Side-chain replacements in a minibinder directed at cobalamin adenosyltransferase

The starting design was a helical minibinder of 85 residues, modelled with its second helix lying across a cobalamin adenosyltransferase from Bacteria candidate phyla. All structures and outcomes were computed by structure prediction, not measured.

Target sequence: MIMLTNKIAKVAIEDAQKEAEGLGIKISIAVVDEHGIIVNLAKMDGAFVVSPEFAYQKAYTSATLGLPTADIAKYSIPGSPYYNIVNILPGKLTTIEGGLPVIIDGNVVGGVGVGGSSDVTQDTLCAKKAVEILKAHIK

Starting binder: SFAFLANIETMSLEELKFGIKVLRALLRQLVLEIEESDDPDDEDEKLVADFEEFEPKFKEILENSDDPEEVRKLIRKMADVLESR

Backbone model:
């Protein structure tokens, strides 16, 4: 098995940025390992100032919880026992859509997070592109 | 204490397993910080040992358990370890 490396992450980031250009948006994108440690992170010129932090949090959350952040959002609603979940790991957990785990043969090997668009579903589209590239290179 | 612990008696199996994932993430983060420490104390070493005991149980519980009380027991043990700090 080829490991999730900075070089492989850079390829995935570049292809996600091409997806963002095609959508007409400017993003930040983070790739983290299975422990949530940053492997690579990039902010497109003109992306929102806070978007690198959101991208990191989405990557961290999806990698460490093993779920798309979209699937975690239901836990953040009022009345849920988990409505305060982000306070458990402040600055690391988020329930906002745009994060995807990288899963190979049932194992989480990392996570991707994208921030910067006003439509979080577009963040997820860019994250999906990066995940596809990572899975193709890691095997 | 963790707010969701007040509700574990009424959670669905899915909600209980989500709690395991959250507590695992917190424990993993603490272990990483201890492993980067130059001077871990006895409490740090105990937390790492407790996590090592839990680690094989996470996969088994998340993939195979259909018994909510089994999942609750693991949640309580993890919470006890975290609250003892």
């Amino acid at each position: 098995m080829i490991m999730l490396t900075n070089k492989i992450a850079k390829v995935a980031i570049e292809d996600a940025q091409k997806e963002a250009e095609g959508l007409g948006i400017k993003i930040s994108i983070a790739v983290v390992d299975e422990h949530g440690i940053i492997v690579n992170l990039a902010k497109m010129d003109g992306a929102f100032v806070v978007s690198p932090e959101f991208a990191y949090q989405k990557a961290y959350t999806s990698a460490t919880l093993g779920l798309p952040t979209a699937d975690i959002a239901k836990y953040s609603i009022p009345g849920s026992p988990y409505y305060n979940i982000v306070n458990i790991l402040p600055g690391k957990l988020t329930t906002i859509e745009g994060g995807l785990p990288v899963i190979i043969d049932g194992n989480v090997v990392g996570g991707v997070g994208v921030g910067g668009s006003s439509d979080v579903t577009q963040d997820t589209l860019c994250a999906k592109k990066a995940v596809e590239i990572l899975k193709a290179h890691i095997k | 204490s963790f707010a969701f612990l007040a509700n574990i008696e009424t959670m669905s199996l899915e909600e209980l397993k989500f709690g395991i994932k959250v507590l695992r993430a917190l424990l993993r983060q603490l272990v990483l910080e201890i492993e980067e420490s130059d001077d871990p104390d006895d409490e740090d070493e105990k937390l790492v040992a407790d996590f090592e005991e839990f680690e094989p149980k996470f996969k088994e519980i998340l993939e195979n358990s259909d018994d909510p009380e089994e999942v609750r027991k693991l949640i309580r043990k993890m919470a006890d370890v975290l609250e003892s700090r």

On that helix, binder F18 sat among target L65, L67, I72, Y75, Y82 and I85, while binder V22 and L26 continued the nonpolar face over target I85, I88 and L89. Binder F4, N7 and M11 covered the target loop bearing P81 and Y82. Each trial altered the best design so far, called the parent.

Trial 1 made the replacements E15M, G19F, A25N and L32T. Binder E15 and G19 had formed backbone hydrogen bonds to target Y82, A25 had grazed target L65 and its neighbours, and L32 had rested on target H35. The complex was predicted to be far looser than the parent's. No reliable pose emerged; a phenyl ring in place of glycine may have crowded target Y82.

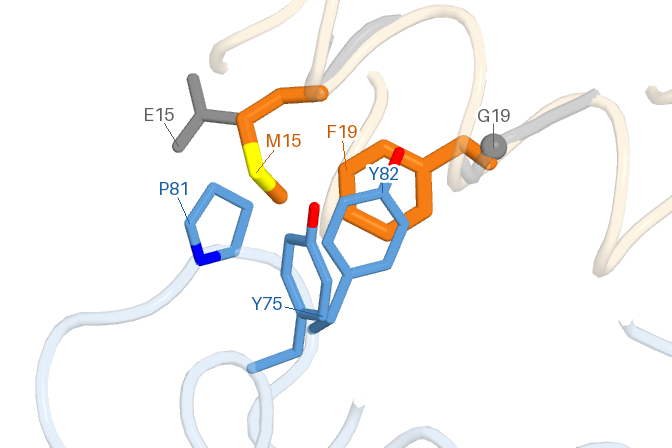
E15M and G19F laid onto the parent's pose near target Y75, P81 and Y82, with old side chains gray, new ones orange and target residues blue. Only one of the repeated predictions is pictured each time, with dashes for its possible hydrogen bonds; only those that persist from model to model count as bonds in the text.

Trial 2 combined A3D, F4L, R28Y and L32M. Binder F4 had contacted target P81, Y82 and I88, and L32 target H35, while A3 and R28 had only brushed target P81 and E34, respectively. Predicted association was disfavored relative to the parent. Binder L4 retained only target Y82, and M32 lost steady contact. Although D3 and Y28 reached target P81 and H35 and hydrogen bonds appeared elsewhere, these gains may not have offset the lost aromatic cover.

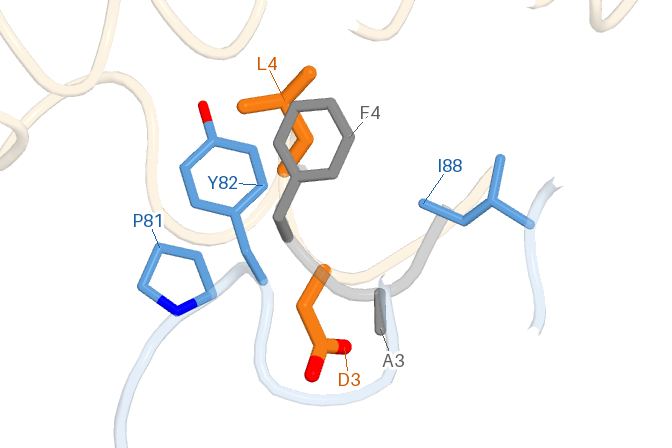
F4L and A3D with target P81, Y82 and I88.

Trial 3 introduced M11L, F18Y and L26I. Binder M11 had covered target P81 and Y82, F18 had filled the patch around target I72, and L26 had met target I88 and L89. The variant was predicted to be a much weaker binder. Y18 and I26 kept the same partners, but L11 lost target Y82, and binder F4 and V22 lost target I88. Burying a hydroxyl among nonpolar side chains may have added a cost.

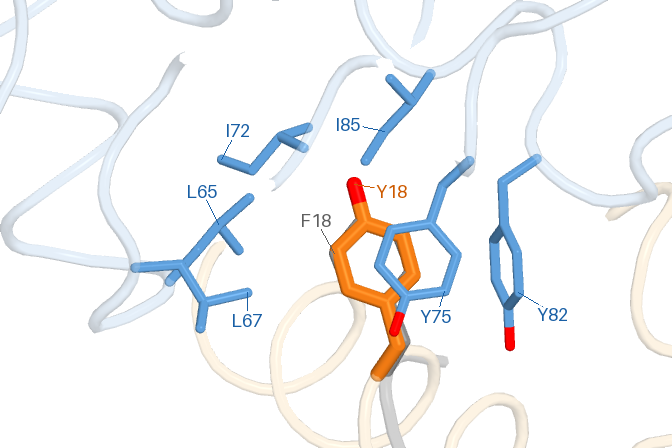
F18Y with target L65, L67, I72, Y75, Y82 and I85.

Trial 4 tested F4Y, M11L, R24L and A25S. Binder F4 and M11 had shared target P81 and Y82, whereas R24 and A25 had lain at the edge of target T64 and L65. In the model, binding was severely compromised. The placement became uncertain, possibly because two residues covering the same target loop changed together.

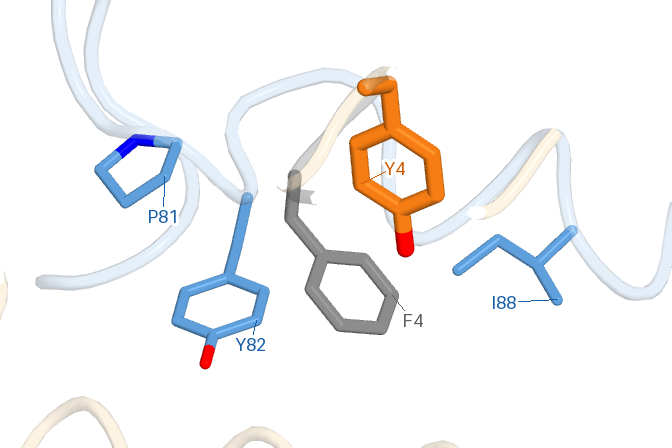
F4Y with target P81, Y82 and I88.

Trial 5 comprised M11I, E15Y, V22E and L26Y. Binder M11 and E15 had engaged target Y82, and V22 and L26 had lain over target I85, I88 and L89. This binder was expected to underperform the parent by a wide margin. It found no dependable pose. One plausible cause was the charge of E22, which is costly to strip of water against isoleucines.

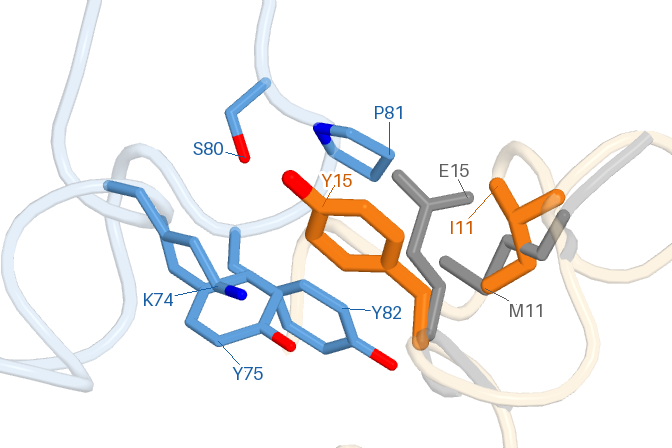
E15Y and M11I laid onto the parent's pose near target Y75, P81 and Y82.

Trial 6 brought together M11W, E15Y, R24E and K59M. Binder M11 and E15 had bordered target Y82, while R24 had skimmed target T64 and L65, and K59 target N107. The modelled interaction suffered greatly. Both new rings lay on target P81 and Y82, but binder F4 and N7 lost P81, F2 lost target I88, and E24 and M59 held no steady contact. The bulkier residues may have displaced the first helix.

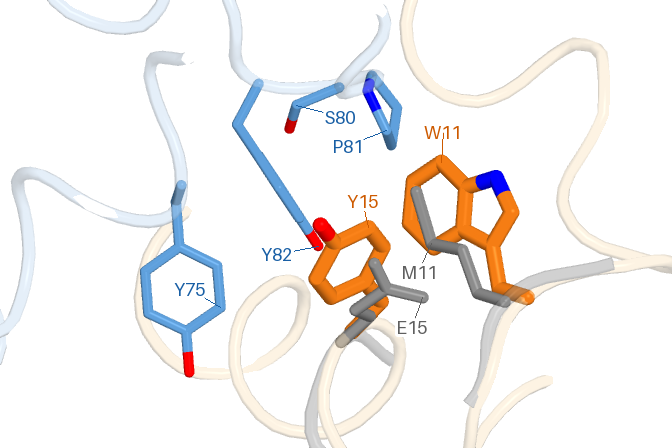
E15Y and M11W with target Y75, S80, P81 and Y82.

Trial 7 made F2Y, A3S, F18W and R24L. Binder F2 had touched target I88, F18 had occupied the central patch, and A3 and R24 had been marginal. The predicted complex was much looser than the parent's. It could not be placed with confidence, perhaps because tryptophan was too large for the space that phenylalanine had filled.

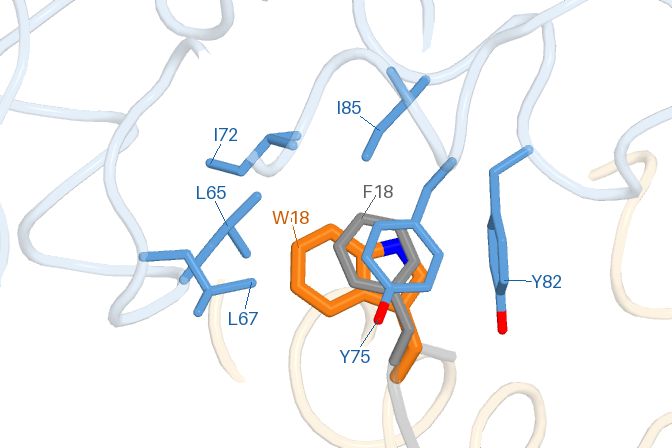
F18W with target L65, L67, I72, Y75, Y82 and I85.

Trial 8 joined M11V, E15Q, V22E and Q29H. Binder M11 and E15 had adjoined target Y82, V22 had met target I85 and I88, and Q29 had hydrogen-bonded to target Y60 while contacting L89 and K92. Computed association was strongly disfavored. As in trial 5, E22 coincided with an unsettled pose, consistent with a penalty for buried charge, although both variants also lacked M11.

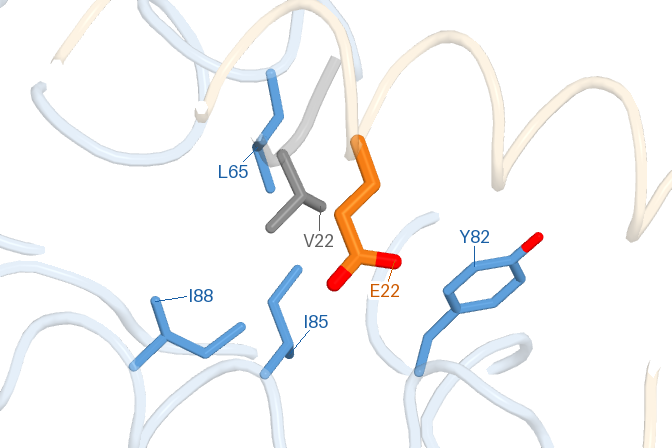
V22E with target L65, Y82, I85 and I88.

Trial 9 introduced F4M, V22G, R24H and A25M. Binder F4 and V22 had both reached target I88, while R24 and A25 had made glancing contact around target L65. The design became a far weaker binder in the prediction. No trustworthy pose remained. Glycine probably removed packing against target I85 and I88, and may have destabilized the helix.

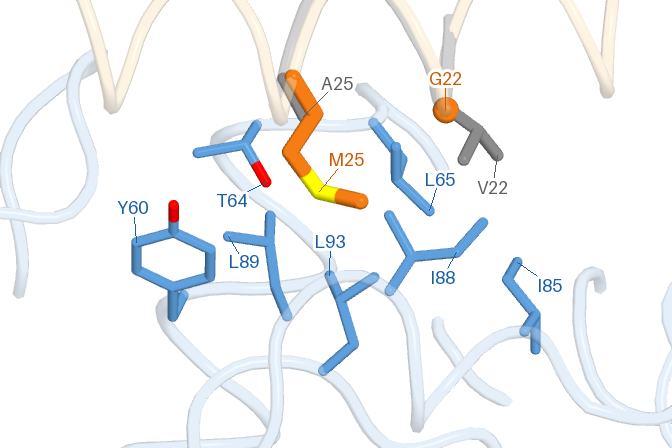
A25M and V22G laid onto the parent's pose near target Y60, L65, I85, I88 and L89.

Trial 10 tested N7E, R24F and L32E. Binder N7 had rested on target P81 and L32 on target H35, with R24 scarcely engaged. Predicted binding was heavily compromised. E7 kept its partner, F24 found none, and E32 shifted to target I37. Binder Q29 lost its hydrogen bond to target Y60, suggesting a disturbance at that end of the helix.

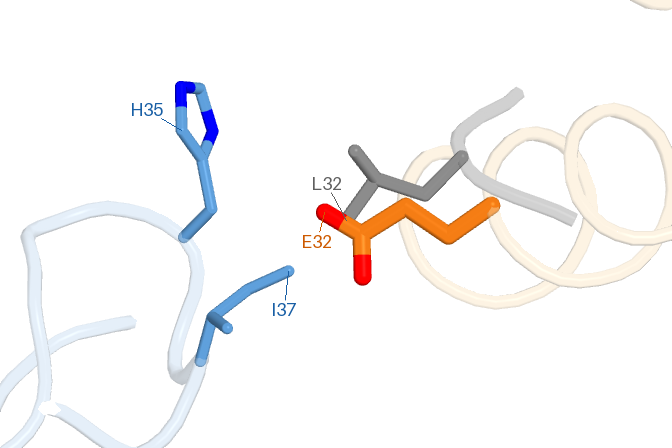
L32E with target H35 and I37.

Trial 11 combined I8L, Q29E and R85H. Of the original binder residues, only Q29 had steady partners, target Y60, L89 and K92. The variant was expected to track the parent closely and was not retained. E29 kept the hydrogen bond to Y60 and added a salt bridge to K92, whose benefit may have been cancelled by the cost of desolvating the charges.

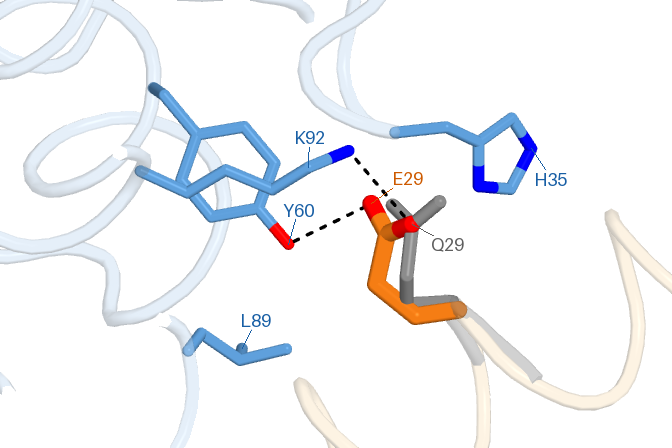
Q29E with target H35, Y60, L89 and K92.

Trial 12 comprised E14D, K21R, A25L and D41T. Binder E14 had formed a salt bridge with target K74, K21 and A25 had hardly reached the surface around target T64 and L65, and D41 had no steady partner. The predicted interaction benefited, and this variant became the parent. Binder L25 packed against target Y60, T64, L65, L89 and L93, while R21 lay on target L67 and hydrogen-bonded to the backbone of L65 and G66. Filling a nonpolar hollow and engaging backbone carbonyls probably outweighed the loss of the salt bridge and of several contacts with target I88, though no replacement was tested alone.

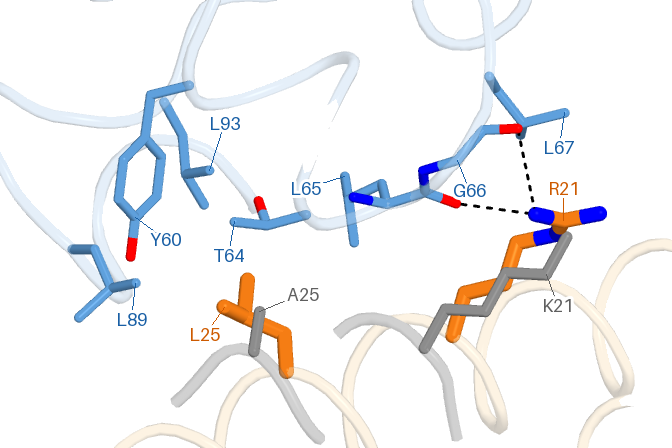
A25L and K21R with target Y60, T64, L65, G66, L67, L89 and L93.

Trial 13 made E15Q, R28M and R85H. Binder E15 had formed its backbone hydrogen bond to target Y82, R28 had brushed target E34 and H35, and R85 had no steady contact. The complex was predicted to be tighter than the parent's, and all three replacements were carried forward. Q15 kept the bond, H85 remained unengaged, and M28 settled on target H35 and T64. That added packing was a plausible source of the gain, although removing the charge at binder position 15 could also have contributed.

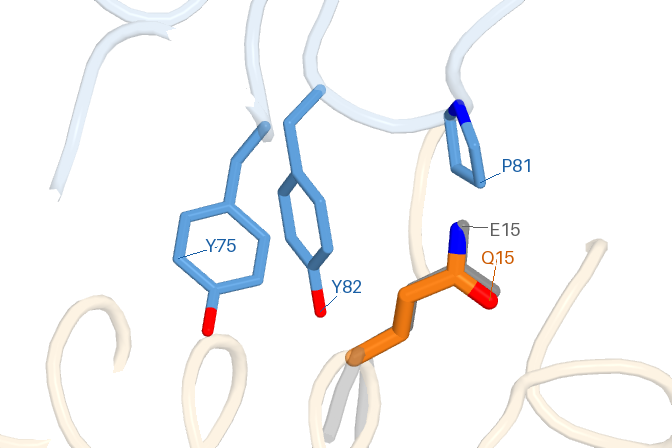
E15Q with target Y75, P81 and Y82.

Trial 14 introduced Q29E, E33A and E43A. Binder Q29 had hydrogen-bonded to target Y60, while neither glutamate had a steady partner. Modelled association was on par with the parent, which was kept. The alanines stayed unengaged, and E29 again paired with target K92 while holding Y60, supporting the inference that this salt bridge added little.

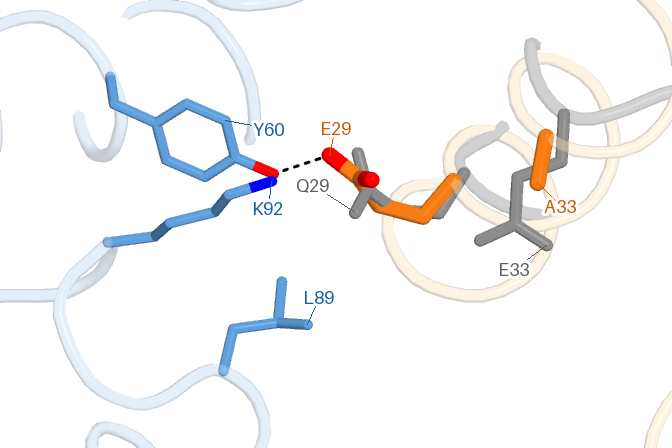
Q29E and E33A with target Y60, L89 and K92.

Trial 15 tested Q15L, F18G, G19E and R21N. Binder Q15 and G19 had bonded to target Y82, F18 had filled the central patch, and R21 had held the target backbone at L65 and G66. A much weaker binder was predicted. No credible pose survived, probably because the main aromatic anchor and the long arginine beside it were removed together.

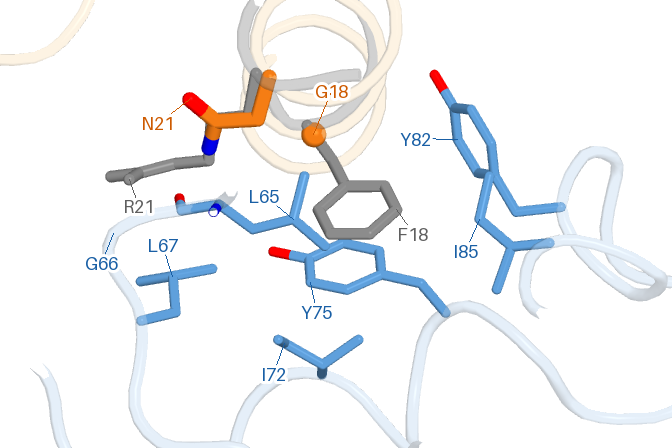
F18G and R21N laid onto the parent's pose near target L65, G66, L67, I72, Y75 and Y82.

Trial 16 combined Q15W, R21T and K59Q. Binder Q15 had bonded to target Y82 and R21 to target L65 and G66, while K59 in this parent had hydrogen-bonded to the backbone of target D105 and touched G106. Binding was predicted to be badly compromised. W15 spread over target Y75, S80, P81 and Y82, but T21 and Q59 lost the backbone bonds, presumably for lack of reach. The extra aromatic contact evidently did not compensate.

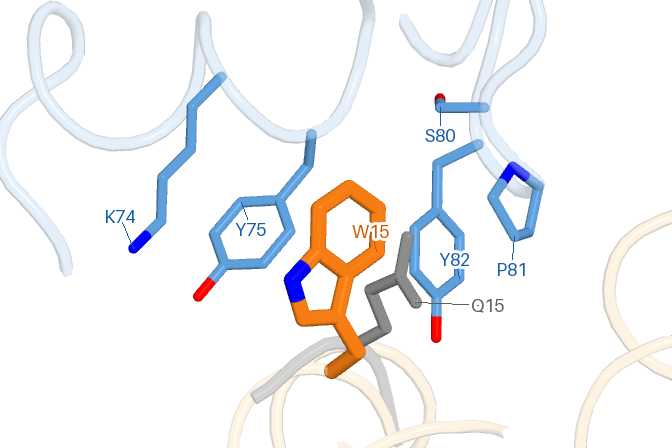
Q15W with target K74, Y75, S80, P81 and Y82.

Trial 17 made M11K, Q15E and M28L. Binder M11 had covered target P81 and Y82, Q15 had bonded to Y82, and M28 had spanned target H35 and T64. The variant was expected to fall far short of the parent. E15 kept its bond, but K11 lost Y82 and L28 lost T64. Binder F4 and N7 also left target P81, and F18 left target L65. Methionine's flexible, uncharged chain may have fitted both sites better.

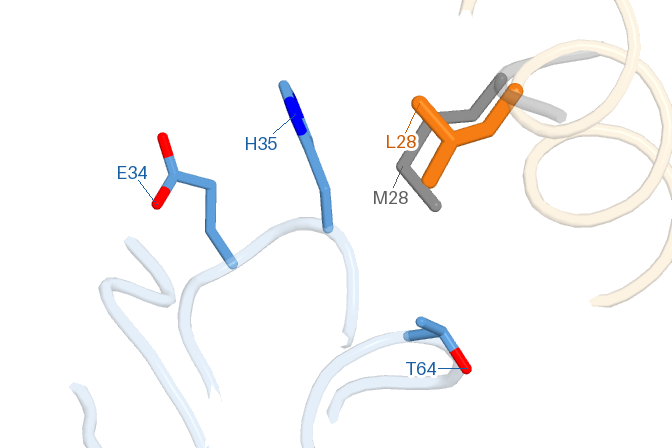
M28L with target E34, H35 and T64.

Trial 18 introduced N7Q, Q15P, L32F and K59L. Binder N7 had touched target P81, Q15 target Y82, L32 target H35, and K59 target D105 and G106. The computed interaction suffered severely. Q7 and P15 kept their contacts, but F32 moved to target I37, L59 lost the hydrogen bond, and binder L25 lost target Y60. Proline may also have strained the helix.

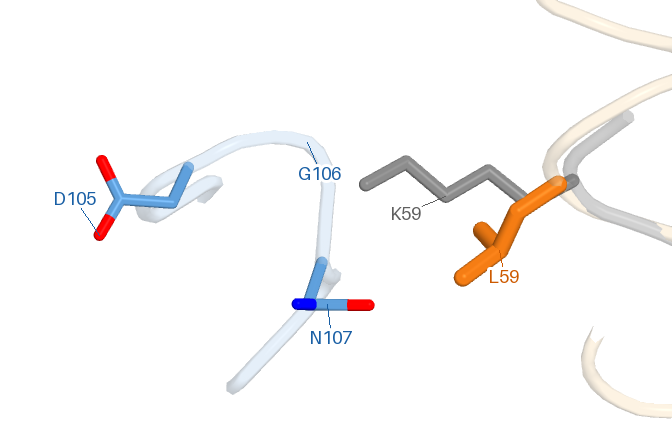
K59L with target D105, G106 and N107.

The best design overall came from trial 13 and carried E14D, E15Q, K21R, A25L, R28M, D41T and R85H. It had a confidently modelled interface and was predicted to bind far better than the starting design.

Final binder: SFAFLANIETMSLDQLKFGIRVLRLLLMQLVLEIEESDDPTDEDEKLVADFEEFEPKFKEILENSDDPEEVRKLIRKMADVLESH

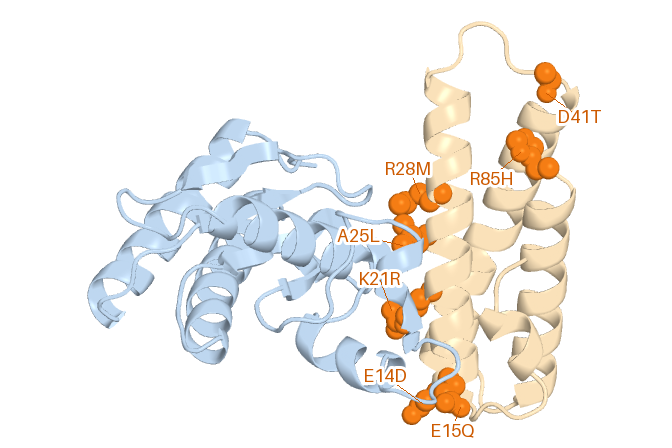
The final complex, with the target pale blue, the binder pale orange and side chains that differ from the start as orange spheres.

The predictions favored a largely nonpolar face on the binder's second helix: F18 in the patch around target I72 and Y75, V22 and L26 on target I85 and I88, L25 between target Y60, L65 and L89, and M28 and L32 on target H35. At the target's P81–Y82 loop, they favored binder F4, N7 and M11, with Q15 and a side-chain-free G19 close to Y82. Long basic residues at binder positions 21 and 59 suited the target backbone, and either glutamine or glutamate at position 29 served target Y60.

The predictions argued against charge or glycine at binder position 22, bulky rings at 15, and replacing F4, M11, F18, G19 or L32, while a salt bridge to target K92 brought no evident gain. Because every trial changed several residues, these preferences remained inferences about individual positions.